Client: The target is an HTH gntR-type domain-containing protein from Enterobacteriaceae: MGHKPLYRQIADRIREQITCGELKPGDALPTESALQTEFGVSRVTVRQALRQLVEQQILESIQGSGTYVKEERVNYDYFSVNQF

The starting nanobody, numbered sequentially, is: QVQLVESGGGSVQAGGSLRLSCAASGNTSSIYVLGWFRQAPGKEREGVAALHKVLDVLYYADSVKGRFTVSLDNAKNTVYLQMNSLKPEDTALYYCAAIVNPGDDNWDNPALYNYWGQGTQVTVSA

Structure prediction before any mutation:
């Protein structure tokens, strides 16, 4: 039960949703405002959590569109390119 | 509207244990944080422990780490404070409090708490 900053707790919760299949590749995340209400935290904390997940290449931020679960394009594209 | 009612206070000798309870009622689904504060005579109210209900994050003041444990029974909407290895310095009026607005890691700032209980006295004799 380590004491983690709230933004890491949120990032871990979103990662769990992806791992268990509740959020799938290509899915849009809720808005920042909806995440604030869901988790009871500030916008800064939500933004920190999302930034961590984008840096870890779990999420993709598309300007003007939103934040999405990153598709497995690298594996899919790599696999497609290496087909003989 | 949230109501908080503390119980379990009392007198105990140093080294002893007490368990405080805080029963929450009313619009309890709006609660993000349940916290314990204490106020000794002549001192300001200080944060003791808190639980972020949604994220399951636990907070403790340095002075109580390893001795106090906060926990939640969601079915009863009741937060507990287990106090072990009590010291005379722990003597205070203990308050339960709740945050219902989104906010950050300032768990020990009483100004952020929207609802307060009436308090329960804990007295630890040498």
């Amino acid at each position: 039960m380590g004491h983690k900053p709230l933004y890491r707790q949120i990032a871990d919760r979103i990662r769990e949703q992806i791992t268990c299949g509740e959020l799938k590749p290509g899915d849009a995340l809720p808005t920042e405002s909806a995440l604030q209400t869901e988790f009871g935290v500030s916008r800064v904390t939500v933004r920190q959590a999302l930034r961590q997940l984008v840096e870890q290449q779990i999420l993709e931020s598309i300007q003007g569109s939103g934040t999405y679960v990153k598709e497995e394009r690298v594996n899919y594209d790599y696999f497609s390119v290496n087909q003989f | 509207q949230v109501q908080l009612v503390e119980s379990g206070g009392g007198s105990v000798q140093a080294g002893g244990s007490l368990r405080l309870s805080c029963a929450a009622s009313g619009n309890t689904s709006s609660i993000y944080v349940l916290g314990w504060f204490r106020q000794a005579p002549g001192k300001e109210r200080e944060g003791v422990a808190a639980l972020h209900k949604v994220l399951d994050v636990l907070y403790y003041a340095d002075s109580v780490k390893g001795r106090f444990t906060v926990s939640l029974d969601n079915a009863k909407n009741t937060v507990y404070l287990q106090m072990n290895s009590l010291k005379p310095e722990d003597t205070a009026l203990y308050y339960c409090a709740a945050i219902v607005n989104p906010g950050d890691d300032n768990w020990d700032n009483p100004a952020l708490y929207n609802y307060w209980g009436q308090g329960t006295q804990v007295t630890v004799s040498a």

Consultant: Every structure and outcome here comes from computation, not from an assay.

Client: The first mutant combines D56P, V57I and D105F. Binder Asp56 forms a salt bridge with target Arg13, Val57 rests against target Leu6 and Gln9, and Asp105 also meets Leu6. Beneficial, detrimental or neutral?

Consultant: Strongly detrimental, by prediction, with no reliable placement on the target. Proline cannot keep the salt bridge and may distort CDR2, but any of the edits could be responsible.

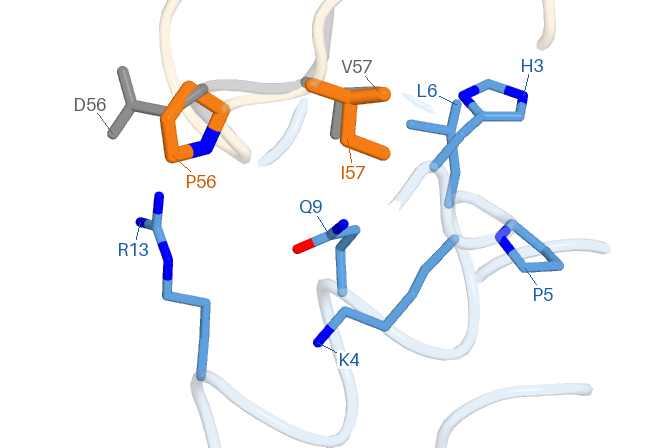
V57I and D56P overlaid on the parent's pose near target Leu6, Gln9 and Arg13, with old side chains gray, new ones orange and target residues blue. In every panel, a dashed line is a polar contact in that particular model; only those that persist from model to model count as bonds in the text.

Client: Next, Y32R, G103S and D104E. Tyr32 hydrogen-bonds to the target's Thr37 backbone and lies against its Phe39 and Gly40. Gly103 bonds backbone to backbone with Gly40, and Asp104 hydrogen-bonds to target Ser42 and Thr45. Does the interaction weaken?

Consultant: Yes, the predicted interaction weakens sharply, and the pose is uncertain. Losing the aromatic ring or lengthening the acid could each spoil a close fit.

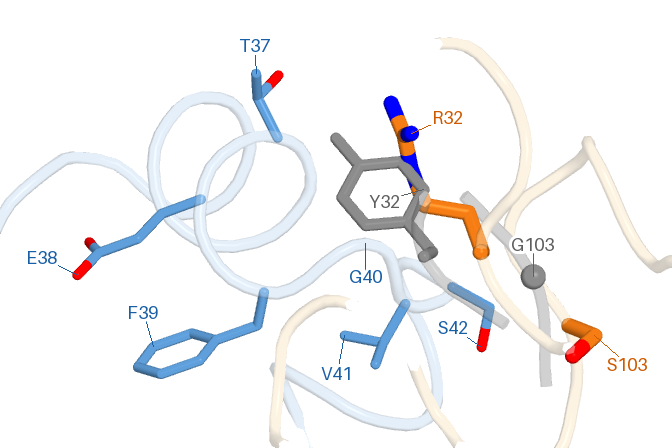
Y32R and G103S beside target Thr37 through Ser42.

Client: Is G103D, replacing the glycine bonded to target Gly40, a stronger binder than the parent?

Consultant: No, it is predicted to be about equivalent. The backbone bond moves to target Ser42, binder Asp104 loses its bond to that residue's backbone, and binder His52 gains one to Gly40. These exchanges may cancel out.

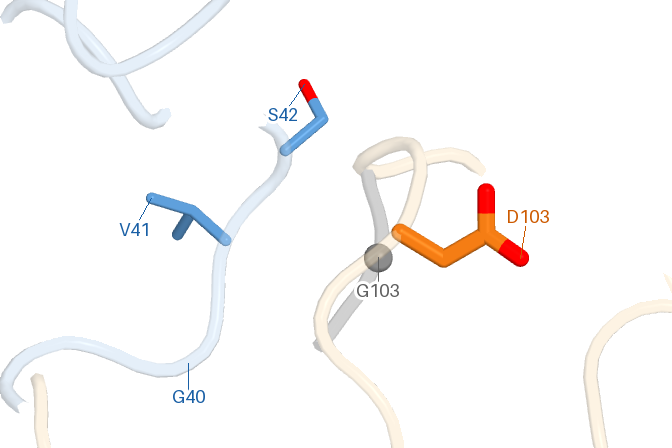
G103D beside target Gly40, Val41 and Ser42.

Client: How would you label Y32L, D56S and G103R, at the residues contacting target Thr37, Arg13 and Gly40, respectively?

Consultant: Very detrimental in the prediction, with no trustworthy pose. The tyrosine hydroxyl and the salt-bridging acid disappear as a bulky arginine arrives, and their effects cannot be separated.

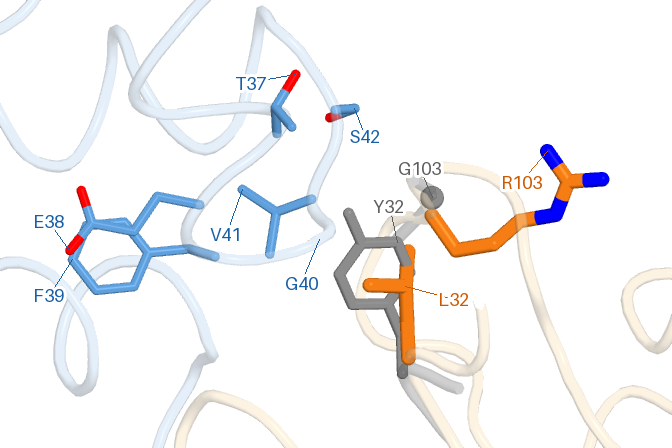
Y32L and G103R near target Phe39, Gly40 and Ser42.

Client: Val57 touches target Leu6 and Gln9, while Leu58 only grazes target His3. Do V57T and L58K weaken the interaction?

Consultant: Yes, it is predicted to weaken. Both positions become more polar, but without a dependable pose, contacts cannot explain the loss.

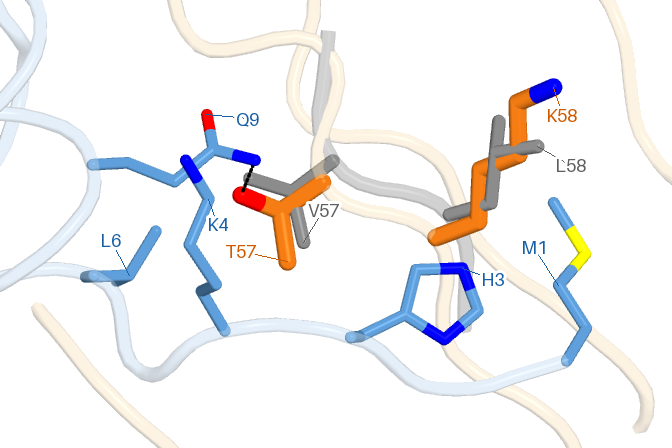
V57T and L58K near target His3, Leu6 and Gln9.

Client: D56Y and G103L replace the partners of target Arg13 and Gly40. Stronger than the parent?

Consultant: No, expected to be weaker, and the placement is unresolved. Removing the charge or crowding the target's loop might be the cause.

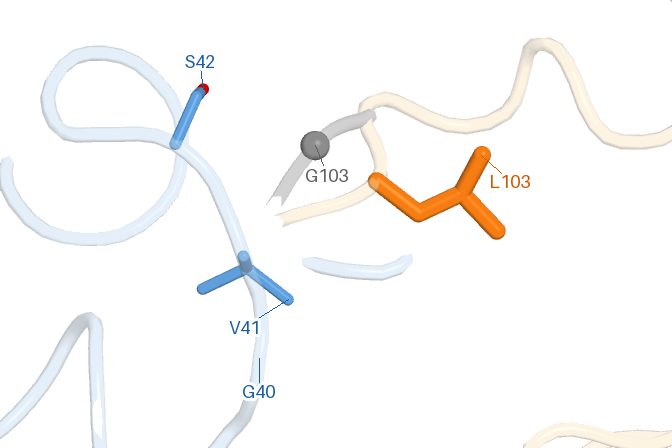
G103L beside target Gly40, Val41 and Ser42.

Client: What label fits H52R with L58K? His52 sits against target Leu6 and bonds to the target's Phe39 backbone, while Leu58 brushes its His3.

Consultant: Predicted beneficial, so this becomes the parent. Arg52 keeps the Leu6 contact and bonds to the target's Gly40 backbone, while Lys58 makes no lasting contact. Binder Asp104 gains contact with Leu6 as Asp105 largely loses it, and binder Leu55 and Asp56 lose their bonds to target Arg13. Arginine's reach may suit the loop backbone, though neither edit is tested alone.

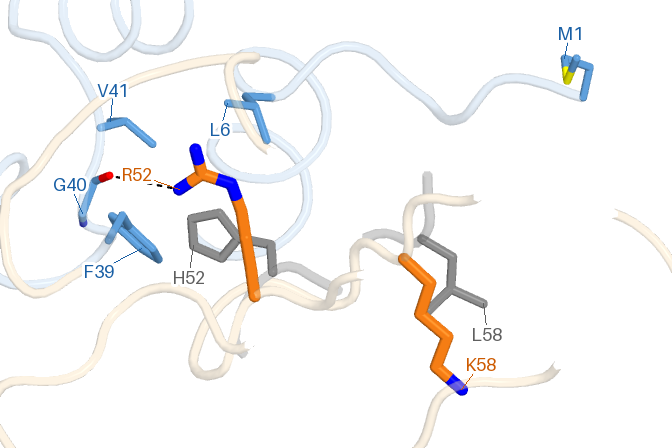
H52R and L58K with target Leu6, Phe39 and Gly40.

Client: Do R52S and D105G weaken the interaction? Arg52 spans target Leu6 and Gly40, and Asp105 now just skims Leu6.

Consultant: Yes, greatly, in the prediction, and no convincing pose emerges. Serine is probably too short to span those residues, and glycine may loosen CDR3.

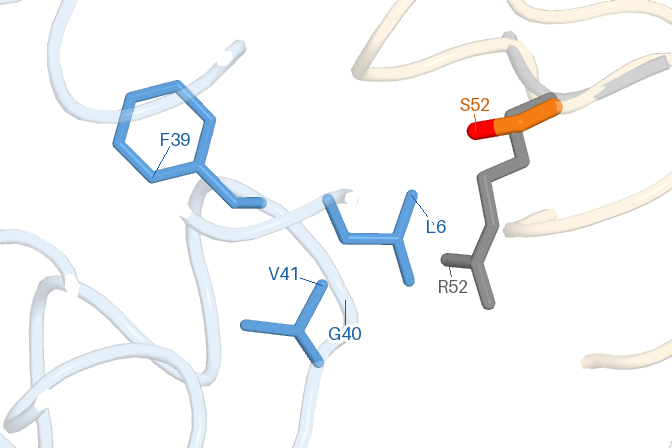
R52S overlaid on the parent's pose near target Leu6, Phe39 and Gly40.

Client: Is G103T stronger than the parent, whose glycine bonds to the target's Gly40 backbone?

Consultant: Yes, predicted stronger, and it is carried forward. The backbone bond stays, binder Leu55 and Asp105 gain contact with target Leu6, and binder Pro102 with target Val41. A small branched side chain may steady CDR3 and help its neighbors settle.

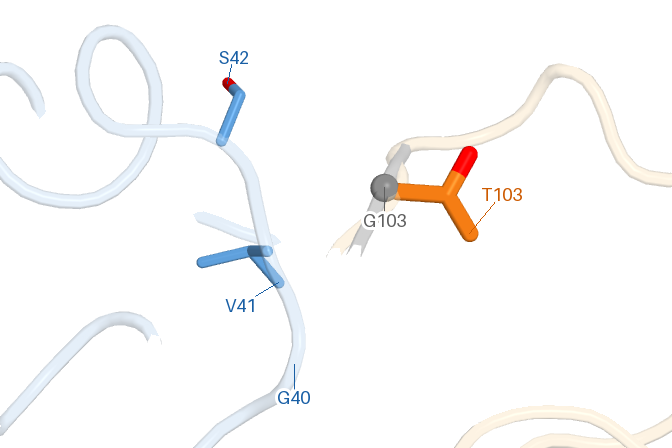
G103T beside target Gly40, Val41 and Ser42.

Client: Val57 now lies against target His3. Which label for V57T alone?

Consultant: Neutral, as modelled, so the parent stays. Thr57 keeps that contact and adds a hydrogen bond to target Gln9, but binder Leu55 loses touch with target Leu6, perhaps offsetting it.

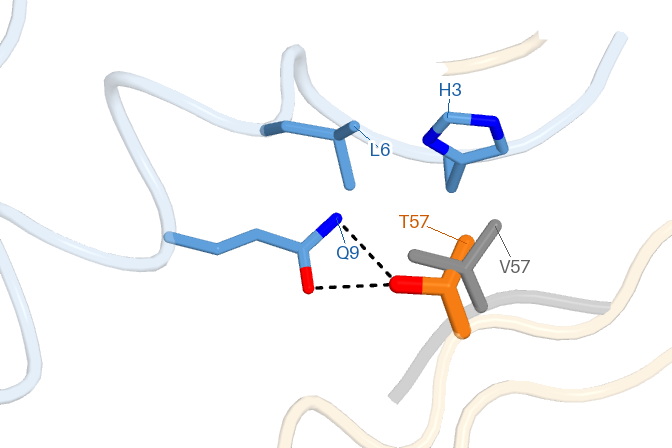
V57T near target His3, Leu6 and Gln9.

Client: Now K53T, V57T and T103V. Lys53 has no consistent target contact, Val57 meets target His3, and Thr103 bonds to target Gly40. Does the interaction weaken?

Consultant: No, the predicted interaction tightens, making this the parent. Thr53 makes no steady contact, Thr57 again bonds to target Gln9, and Val103 keeps the backbone bond. Since V57T alone is neutral, the gain probably involves one or both of the other edits, though the contacts do not show how.

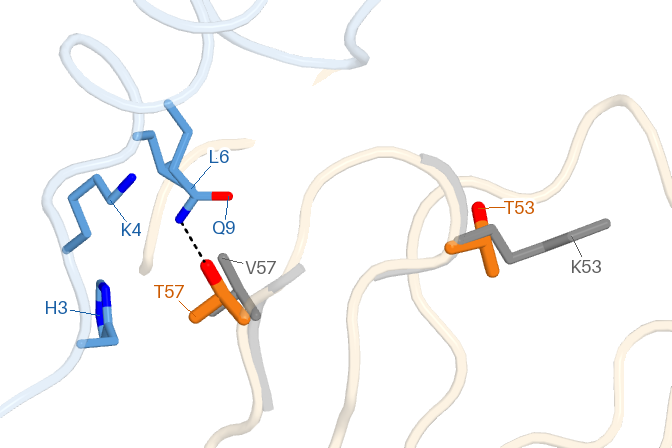
V57T and K53T with target His3, Leu6 and Gln9.

Client: Is V103W, at that same link to target Gly40, stronger than the parent?

Consultant: No, it is predicted to be far weaker. The backbone bond survives, but binder Asp105 loses contact with target Leu6. The large indole may push CDR3 out of its preferred shape.

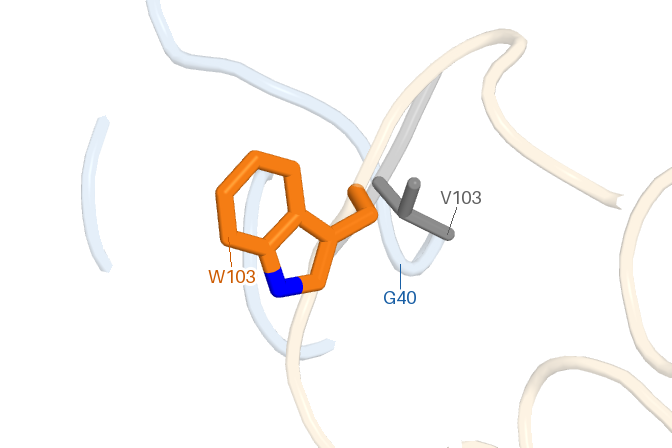
V103W beside target Gly40.

Client: How would you label D56Y with D104I? Asp56 now has a backbone hydrogen bond with target Gln9. Asp104 touches target Leu6 and bonds to its Ser42 and Thr45.

Consultant: Severely detrimental by prediction, with the pose in doubt. Isoleucine cannot accept hydrogen bonds from those hydroxyls as a carboxylate can, although Tyr56 may share the blame.

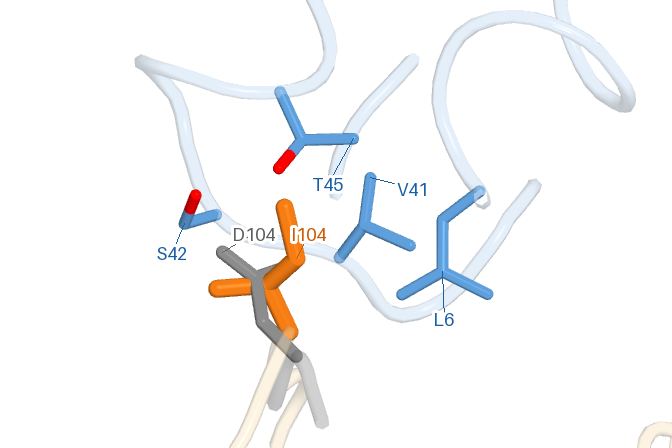
D104I overlaid on the parent's pose near target Leu6, Ser42 and Thr45.

Client: Asp105 rests against target Leu6. Does D105K weaken the interaction?

Consultant: Yes, the computed interaction weakens. Lys105 holds no steady contact, though binder Lys58 gains a backbone bond with target His3. Lysine's length or charge may suit this spot poorly.

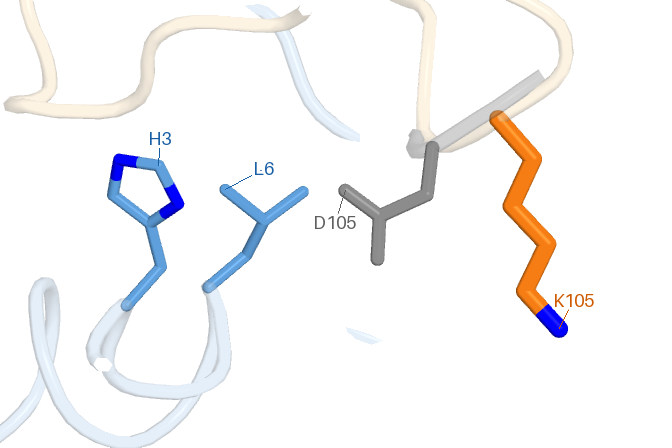
D105K near target His3 and Leu6.

Client: Is D105M, at the same contact with target Leu6, stronger than the parent?

Consultant: No, predicted weaker. Although hydrophobic, Met105 does not stay against Leu6, and binder Asp104 loses that contact too. Positive charge therefore seems not to be the whole problem, and the short aspartate may help shape CDR3.

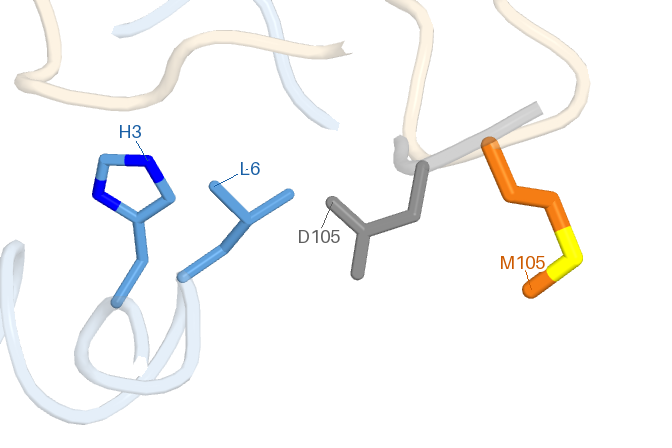
D105M near target His3 and Leu6.

Client: Which label for Y59L with D105T? Tyr59 lightly touches target His3 and Leu6, and Asp105 leans on Leu6.

Consultant: Strongly detrimental, as predicted. Leu59 settles against His3, but Thr105 has no stable contact. That echoes the other replacements of Asp105, though losing the tyrosine may contribute.

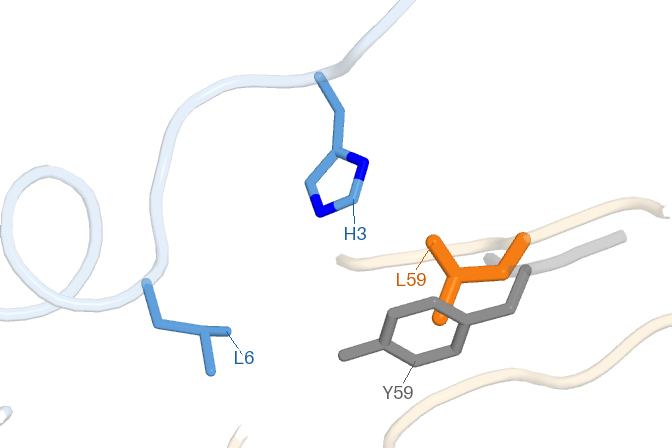
Y59L near target His3 and Leu6.

Client: Which design is best overall?

Consultant: The one carrying H52R, K53T, V57T, L58K and G103V, predicted to bind far better than the start and with a confidently modelled interface: QVQLVESGGGSVQAGGSLRLSCAASGNTSSIYVLGWFRQAPGKEREGVAALRTVLDTKYYADSVKGRFTVSLDNAKNTVYLQMNSLKPEDTALYYCAAIVNPVDDNWDNPALYNYWGQGTQVTVSA

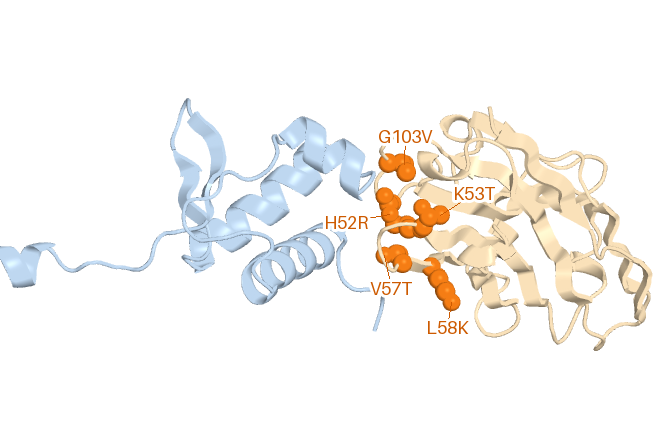
The final complex, with the target pale blue, the binder pale orange and side chains that differ from the start as orange spheres.

Client: What does this target want from a binder?

Consultant: The predictions favor hydrogen bonds along the target's stretch from Thr37 to Thr45. Binder Tyr32 reaches the Thr37 backbone, Arg52 and the Val103 backbone bond to Gly40, and the Asp104 carboxylate suits Ser42 and Thr45. Binder Pro102 covers the target's Gly40 and Val41.

On the neighboring helical surface, they favor nonpolar cover, with binder Val54 against target Phe39 and Leu55 against target Leu6, Gln9, Ile10 and Phe39. Binder position 57 accepts valine or threonine, and the starting salt bridge to target Arg13 appears dispensable.

They favor a small branched residue at binder position 103 and aspartate at 105. Avoid tryptophan at 103 and lysine or methionine at 105. Replacing Tyr32, Asp56 or Asp104, or shortening Arg52, also looks risky, though that evidence comes only from combined edits.